The target is thioredoxin: MPILQVVDSSFEAEVIKSDRIVLVDFWAHWCGPCRMIAPVVNEIANEYQNVIKVVKVDTDSNPAIAAEYGIRSIPTIMIFKNGTRVDTVIGAVPKSTLINTLDKYL

The starting binder is a nanobody, numbered sequentially along its chain: EVQLVESGGGLVQAGGSLRLSCAASGFTVSTNPMGWYRQAPGKQRVVVASILDWGDTYYPDSVKGRFTISRDNAKNTVYLQMNSLKPEDTAVYYCAKLDYSSYFDRHWGQGTQVTVSS

Here is the predicted structure of the unmutated complex.
């Protein structure tokens, strides 16, 4: 099942107003490291599918969200809880790093 | 000093074609991801094509099959071939040097106007 692509017009509904923790993957098609982390994000989405919501934001197609959250490099993973960003992970990190970060808020 | 100079814009009838050029200096196009973006009046600048340093390409659905990004490494130049143009393709088109580790440090050209008449 593909991870939901969230756009400028749907970010509030899908991320901010979610009653679950949301893991947001900020990426772009031209980004090599984003391709490396994509399978890891998919694994987490499947393993935590009843616990968290996982979405992706294409920063090239959604520049307003990227600007609002001050994206300085990609990939960037942000964790949202109750509509608030609670953590940020920069770069193509190991799965264990993402899991350890995510577990802090579960 | 990174410089990007776009050219090839103009007025074209719907259904027509244009080829945009982006002459780069201060870096090598073959070792950097590159992109073409457009900005219509009152809208944000959005991607229409990108090419990775090893040659993979991306196009959003709105232009896929009509637009082709390519490069000539000997001329250090990136191209955008635009076919089957529609009035909604009317915009200023910008070439960009892309960098995933320095997202805000993207370098832009001055832009070239493309106007598609019905």
């Amino acid at each position: 099942m593909p991870i939901l692509q969230v756009v400028d017009s749907s970010f509030e509904a899908e991320v901010i107003k979610s009653d679950r923790i949301v893991l947001v993957d900020f990426w772009a098609h031209w980004c090599g490291p984003c391709r490396m982390i994509a399978p890891v994000v998919n694994e987490i989405a499947n393993e935590y599918q009843n616990v968290i919501k996982v979405v992706k934001v294409d920063t090239d197609s959604n520049p307003a969200i990227a600007a609002e959250y001050g994206i300085r490099s990609i990939p960037t993973i942000m964790i949202f809880k109750n509509g608030t960003r609670v953590d940020t992970v920069i770069g193509a990190v190991p799965k264990s790093t993402l899991i350890n970060t995510l577990d802090k808020y579960l | 000093e990174v410089q990007l100079v776009e050219s090839g814009g103009g007025l074209v009838q719907a259904g027509g074609s244009l080829r945009l050029s982006c002459a780069a200096s201060g870096f090598t196009v073959s070792t950097n991801p590159m992109g073409w973006y457009r900005q219509a009046p009152g809208k944000q600048r959005v991607v229409v094509a990108s090419i990775l340093d090893w040659g993979d390409t991306y196009y959003p659905d709105s232009v896929k099959g009509r637009f082709t990004i390519s490069r000539d490494n000997a001329k250090n130049t990136v191209y955008l071939q635009m076919n089957s143009l529609k009035p909604e393709d009317t915009a200023v088109y910008y070439c960009a040097k892309l960098d995933y580790s320095s997202y805000f440090d993207r370098h832009w050209g001055q832009g070239t106007q493309v106007t598609v008449s019905s």

All structures and outcomes here are predictions, with no experiment behind them.

## Mutant 1: D99Y

Carrying D to Y at position 99 of the binder, the modelled complex appears far less stable than the starting one. D99, in CDR3, only grazes target W30, yet with tyrosine there the binder cannot be placed reliably on the target. The start remains the current lead.

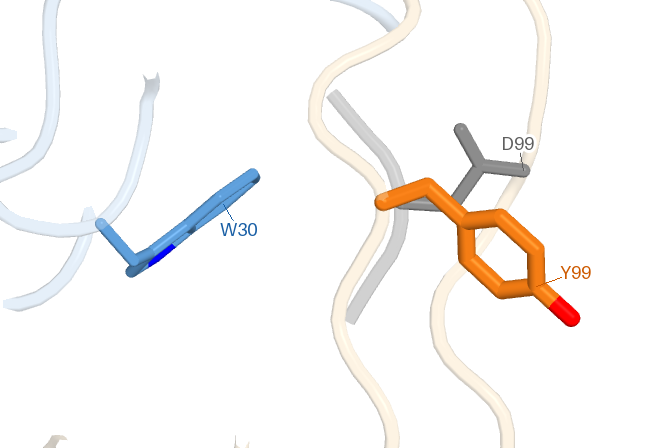
D to Y at position 99 beside target W30, with the old side chain gray, the new one orange and the target blue. Throughout, dashed lines are the polar contacts of just the one model drawn; the description keeps to bonds found in a majority of the models.

## Mutant 2: D99K

In predicted binding, D to K at position 99 makes the binder far inferior to the current lead. Again no trustworthy binding mode emerges, so there are no new contacts to interpret, and D99 stays.

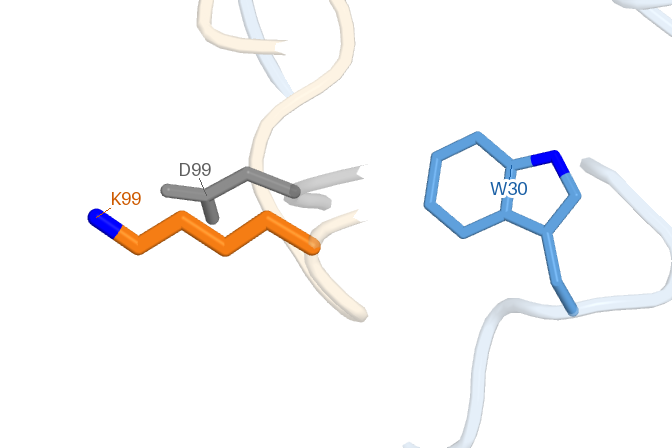
D to K at position 99, with target W30.

## Mutant 3: Y103I

After Y to I at position 103, the binder is predicted to hold on far more tightly than the current lead. This CDR3 residue gives up its hydrogen bonds to target T59, but still packs against T59, I71, R72 and I74, adds S73, and keeps its backbone hydrogen bond to R72. A compact aliphatic side chain may fit better beside the two target isoleucines.

Elsewhere, binder L52 reaches target R35, binder W54 meets target G32, and binder S102 pairs its backbone with that of target R72, while framework Q44 and V47 let go of target P63 and D60. This mutant becomes the current lead.

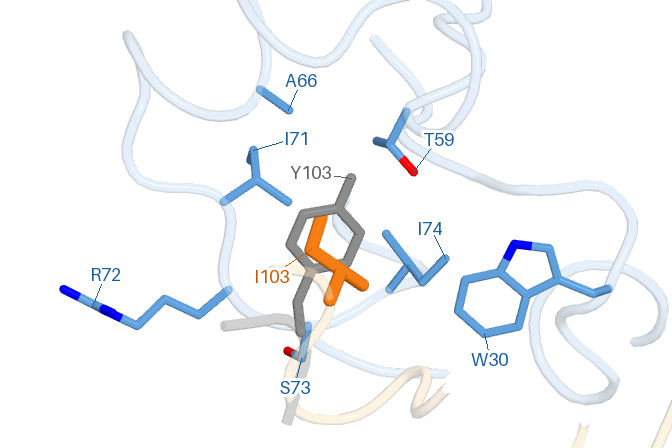
Y to I at position 103, among target W30, T59, A66, I71, R72, S73 and I74.

## Mutant 4: D99S

With D to S at position 99, the binder is expected to bind far less strongly than the current lead. Serine brushes target W30 just as aspartate does, so the contacts do not explain the drop. The edit is discarded.

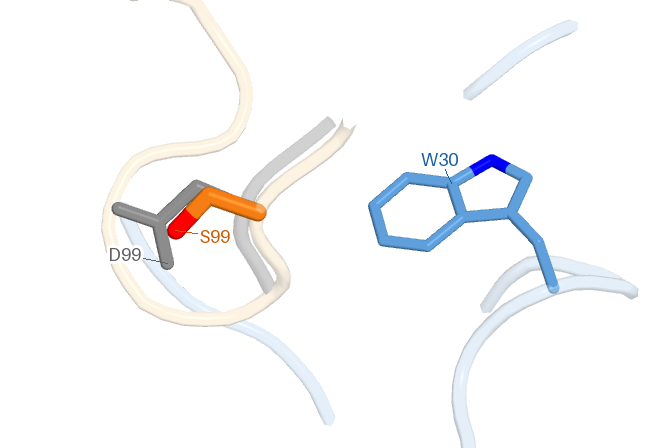
D to S at position 99, with target W30.

## Mutant 5: L52S

Carrying L to S at position 52, the modelled complex appears more stable than the current lead. In CDR2, leucine lies against target W30 and R35, whereas serine keeps only W30. Perhaps a small polar residue is a better neighbour for the charged R35, though the contacts show no obvious gain. S52 is carried forward.

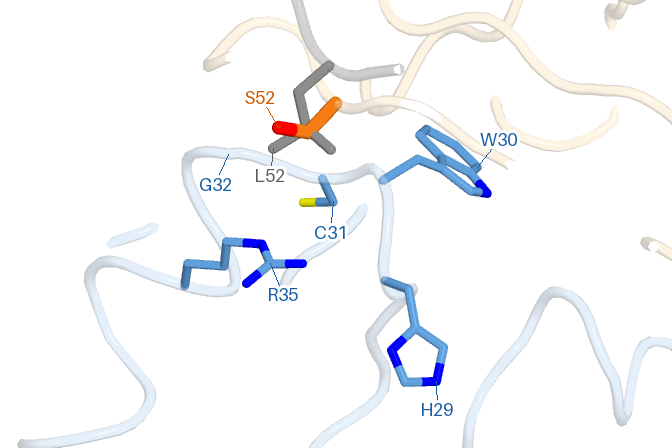
L to S at position 52, near target H29, W30, C31, G32 and R35.

## Mutant 6: S101R and F104E

Together, S to R at position 101 and F to E at position 104 make the binder superior to the current lead in predicted binding. Residue 101 only skims target R72 and S73, before and after. F104 rests on target A66 and A67, while E104 instead lies along target R72 and forms a salt bridge with it. Framework Q44 and V46 gain target P63, and V47 regains target D60, although binder I103 loses target S73.

The charge pair is a plausible reason for the gain, but neither edit is tested alone. Both join the current lead.

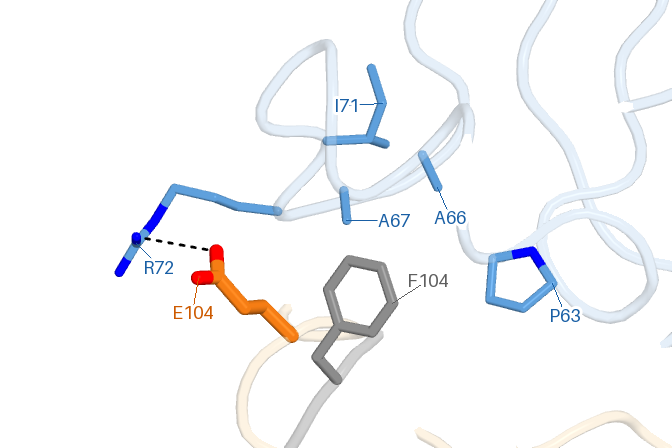
F to E at position 104, with target P63, A66, A67, I71 and R72.

## Mutant 7: R101D

After R to D at position 101, the binder is predicted to hold on more loosely than the current lead. Aspartate actually makes more contact than arginine, touching target P33 and forming a backbone hydrogen bond with target I74. The contacts therefore leave the loss unexplained, and R101 stays.

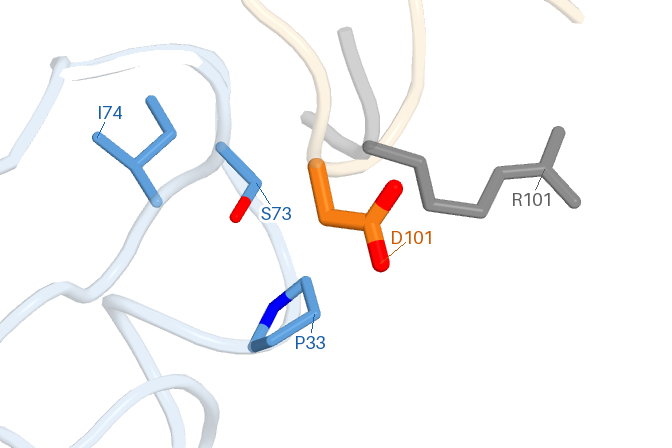
R to D at position 101, with target P33, S73 and I74.

## Mutant 8: Y100K

Given Y to K at position 100, the binder is expected to bind far less strongly than the current lead. This CDR3 tyrosine sits against target W30, C31, P33 and I74, with a backbone hydrogen bond to I74. Lysine loses that bond and makes only glancing contact with target W30 through P33, and binder S52 comes away from W30.

Binder R101 picks up target P33 and the I74 bond, and binder E104 adds a backbone bond to target R72, apparently without compensating. This largely nonpolar patch seems to need a broad ring, so Y100 is kept.

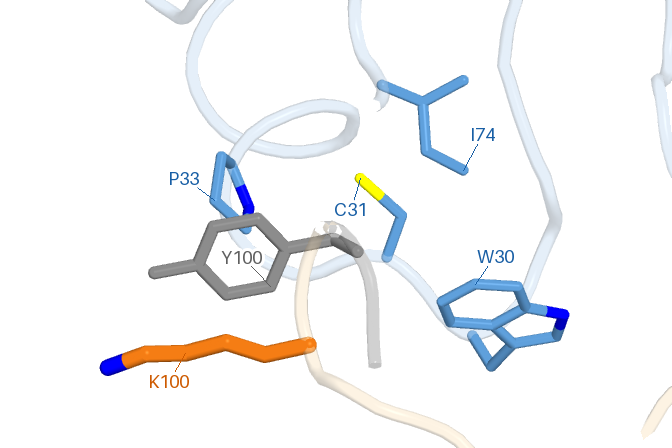
Y to K at position 100, against target W30, C31, P33 and I74.

## Mutant 9: Y100M

Carrying Y to M at position 100, the modelled complex appears far less stable than the current lead. Methionine loses the same packing and backbone bond as lysine, and binder S52 again leaves target W30. Binder R101 and E104 form backbone bonds to target I74 and R72 once more. Since an uncharged, hydrophobic chain also fails, the ring's shape probably matters. The edit is dropped.

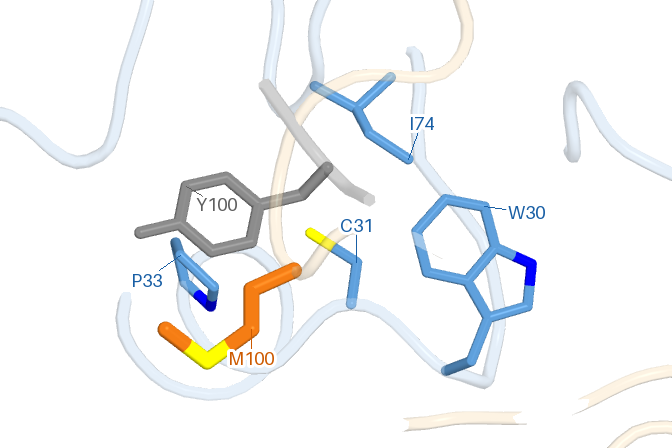
Y to M at position 100, against target W30, C31, P33 and I74.

## Mutant 10: L98E

In predicted binding, L to E at position 98 leaves the binder on par with the current lead. Glutamate preserves this CDR3 position's packing against target W30, presumably through its methylene groups. It also brings a negative charge close to target D60, at no evident net cost. L98 is retained.

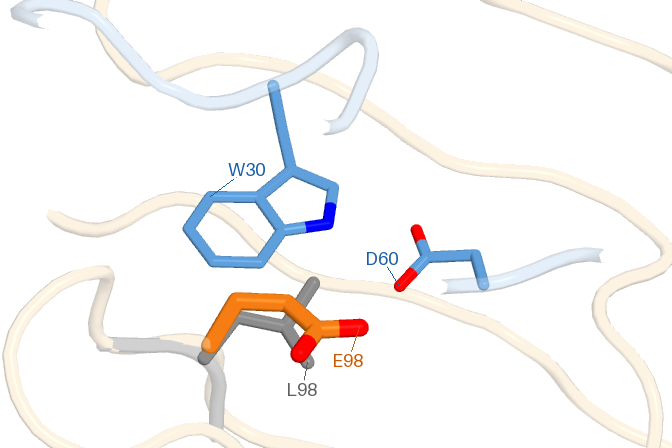
L to E at position 98, with target W30 and D60.

## Mutant 11: P33N and W54D

After P to N at position 33 and W to D at position 54, the binder is predicted to hold on about as tightly as the current lead. In CDR1, asparagine contacts target W30 as proline does. In CDR2, the tryptophan's packing against target C31, G32 and R35 is exchanged for a salt bridge to R35. That may be an even trade, or the two edits may offset each other. Neither is kept.

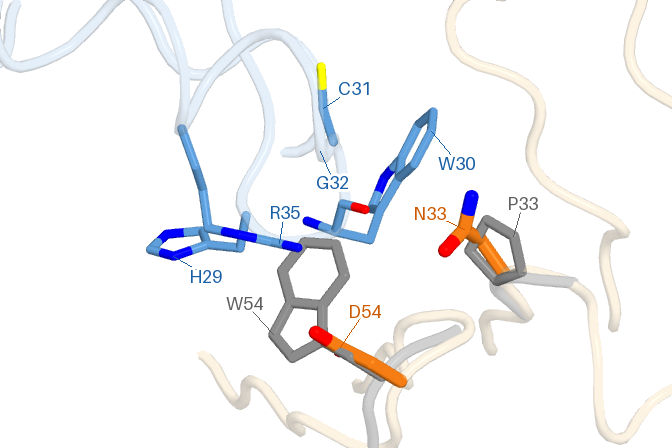
W to D at position 54 and P to N at position 33, with target H29, W30, C31, G32 and R35.

## Mutant 12: D99I

With D to I at position 99, the binder is expected to bind far less strongly than the current lead. Isoleucine, like aspartate, hardly reaches target W30, but binder V46, Y100 and I103 lose their packing against target P63, I74 and T59, respectively. Aromatic, basic, small polar and branched replacements all do badly, which suggests that aspartate supports the conformation of CDR3. D99 stays.

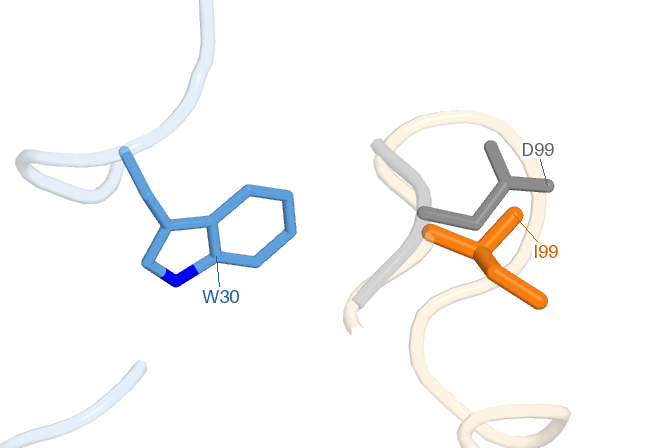
D to I at position 99, with target W30.

## Mutant 13: W54D and R101S

Carrying W to D at position 54 and R to S at position 101, the modelled complex appears less stable than the current lead. D54 again swaps packing for a salt bridge to target R35, and residue 101 remains at the fringe of target R72 and S73. Binder S52 and D53 gain hydrogen bonds to target R35 and the G32 backbone, and binder D56 meets R35. However, framework Q44, V46 and V47 lose their packing against target P63 and D60.

Since D54 is tolerated in mutant 11, suspicion falls on losing R101, though this pair cannot settle it. Both edits are dropped.

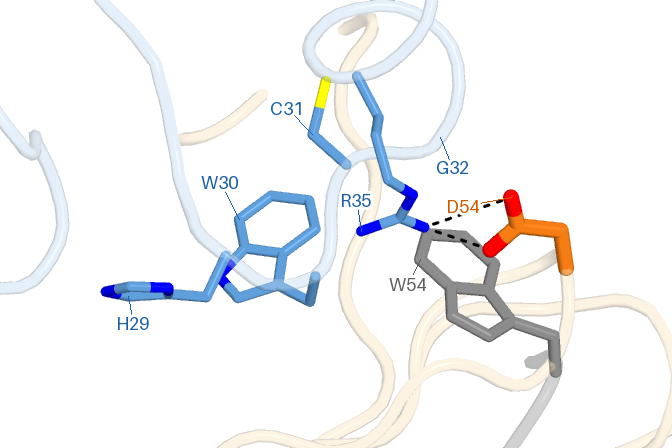
W to D at position 54, with target H29, W30, C31, G32 and R35.

## Mutant 14: I103Y

In predicted binding, I to Y at position 103 makes the binder inferior to the current lead. The restored tyrosine hydrogen-bonds to target T59 and keeps the backbone bond to target R72, but lacks isoleucine's contact with target W30 and I74. As in mutant 3, nonpolar fit seems worth more here than a hydroxyl, and I103 stays.

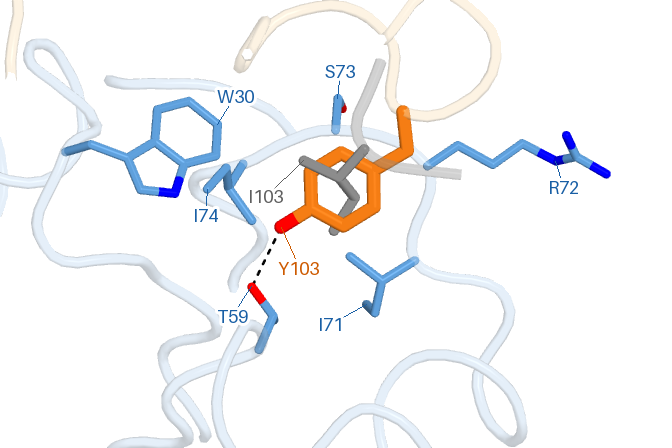
I to Y at position 103, among target W30, T59, I71, R72, S73 and I74.

## Mutant 15: I103P and E104S

After I to P at position 103 and E to S at position 104, the binder is predicted to hold on far more loosely than the current lead. Proline touches target R72, S73 and I74 but loses W30, T59 and I71. The backbone bond to R72 also goes, consistent with proline having no amide hydrogen. Serine forfeits the R72 salt bridge and merely brushes target I71, while framework V46 leaves target P63. Either edit could be responsible, and neither is kept.

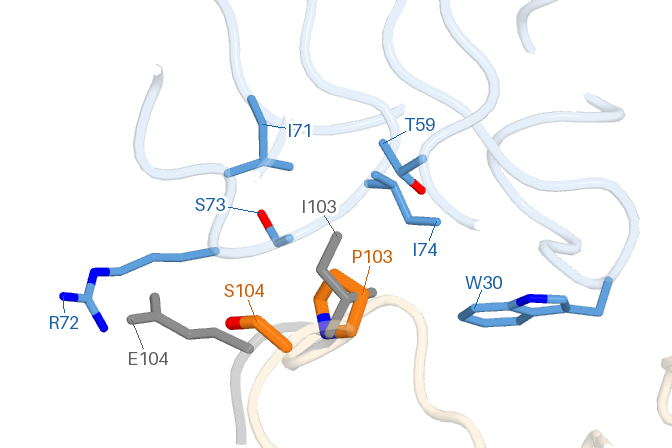
I to P at position 103 and E to S at position 104, with target W30, T59, I71, R72, S73 and I74.

## Mutant 16: Y58F

Given Y to F at position 58, the binder is expected to bind about as strongly as the current lead. Either ring rests against target H29, so the hydroxyl of this CDR2 residue appears dispensable. With nothing gained, Y58 remains.

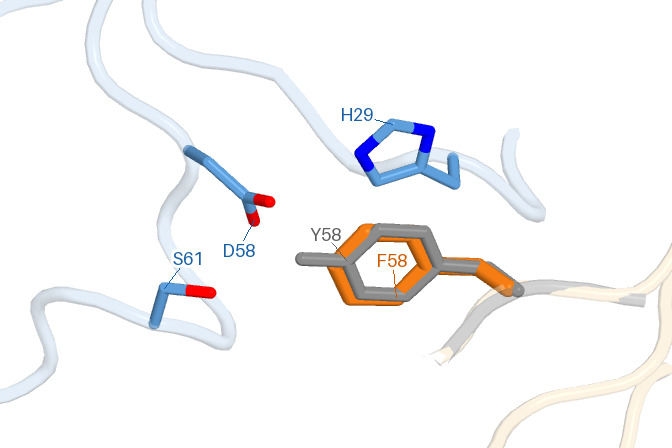
Y to F at position 58, with target H29, D58 and S61.

## Mutant 17: S50I

Carrying S to I at position 50, the modelled complex appears less stable than the current lead. Isoleucine turns a marginal CDR2 contact with target W30 into real packing, but framework V46 loses target P63. The extra bulk may shift how the binder seats, and S50 is kept.

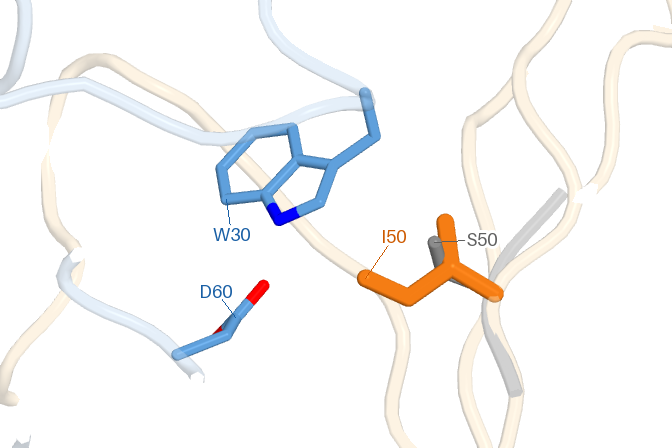
S to I at position 50, with target W30 and D60.

## What the predictions favor

The best design overall is mutant 6, predicted to bind far better than the start. It carries L to S at position 52, S to R at position 101, Y to I at position 103 and F to E at position 104.

Its sequence is: EVQLVESGGGLVQAGGSLRLSCAASGFTVSTNPMGWYRQAPGKQRVVVASISDWGDTYYPDSVKGRFTISRDNAKNTVYLQMNSLKPEDTAVYYCAKLDYRSIEDRHWGQGTQVTVSS

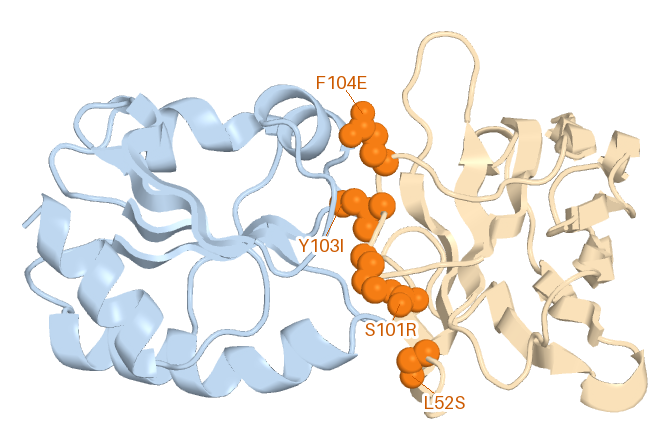
The whole final complex, with the target pale blue, the binder pale orange and the side chains that differ from the start as orange spheres.

Against thioredoxin, the predictions favor a CDR3 that covers target W30 and forms backbone hydrogen bonds with the target loop from I71 to I74. That means an aromatic Y100 against target W30, C31, P33 and I74, and a compact, hydrophobic I103 against target T59 and I71. Complementary charges flank this core, with binder E104 facing target R72 and binder R106 facing target D60. Framework Y37 and V47 also engage D60, while Q44 and V46 rest on target P63.

The predictions also favor aspartate at binder position 99 and, more tentatively, arginine at 101, although both hardly touch the target. Beside target W30, serine does better than the larger aliphatic residues tried at binder positions 50 and 52. There is latitude for phenylalanine at 58, glutamate at 98, and asparagine at 33 paired with aspartate at 54. The changes to avoid in the binder are replacing D99, exchanging the Y100 ring for a flexible chain, placing aspartate at 101 or tyrosine at 103, and combining proline at 103 with loss of the acid at 104.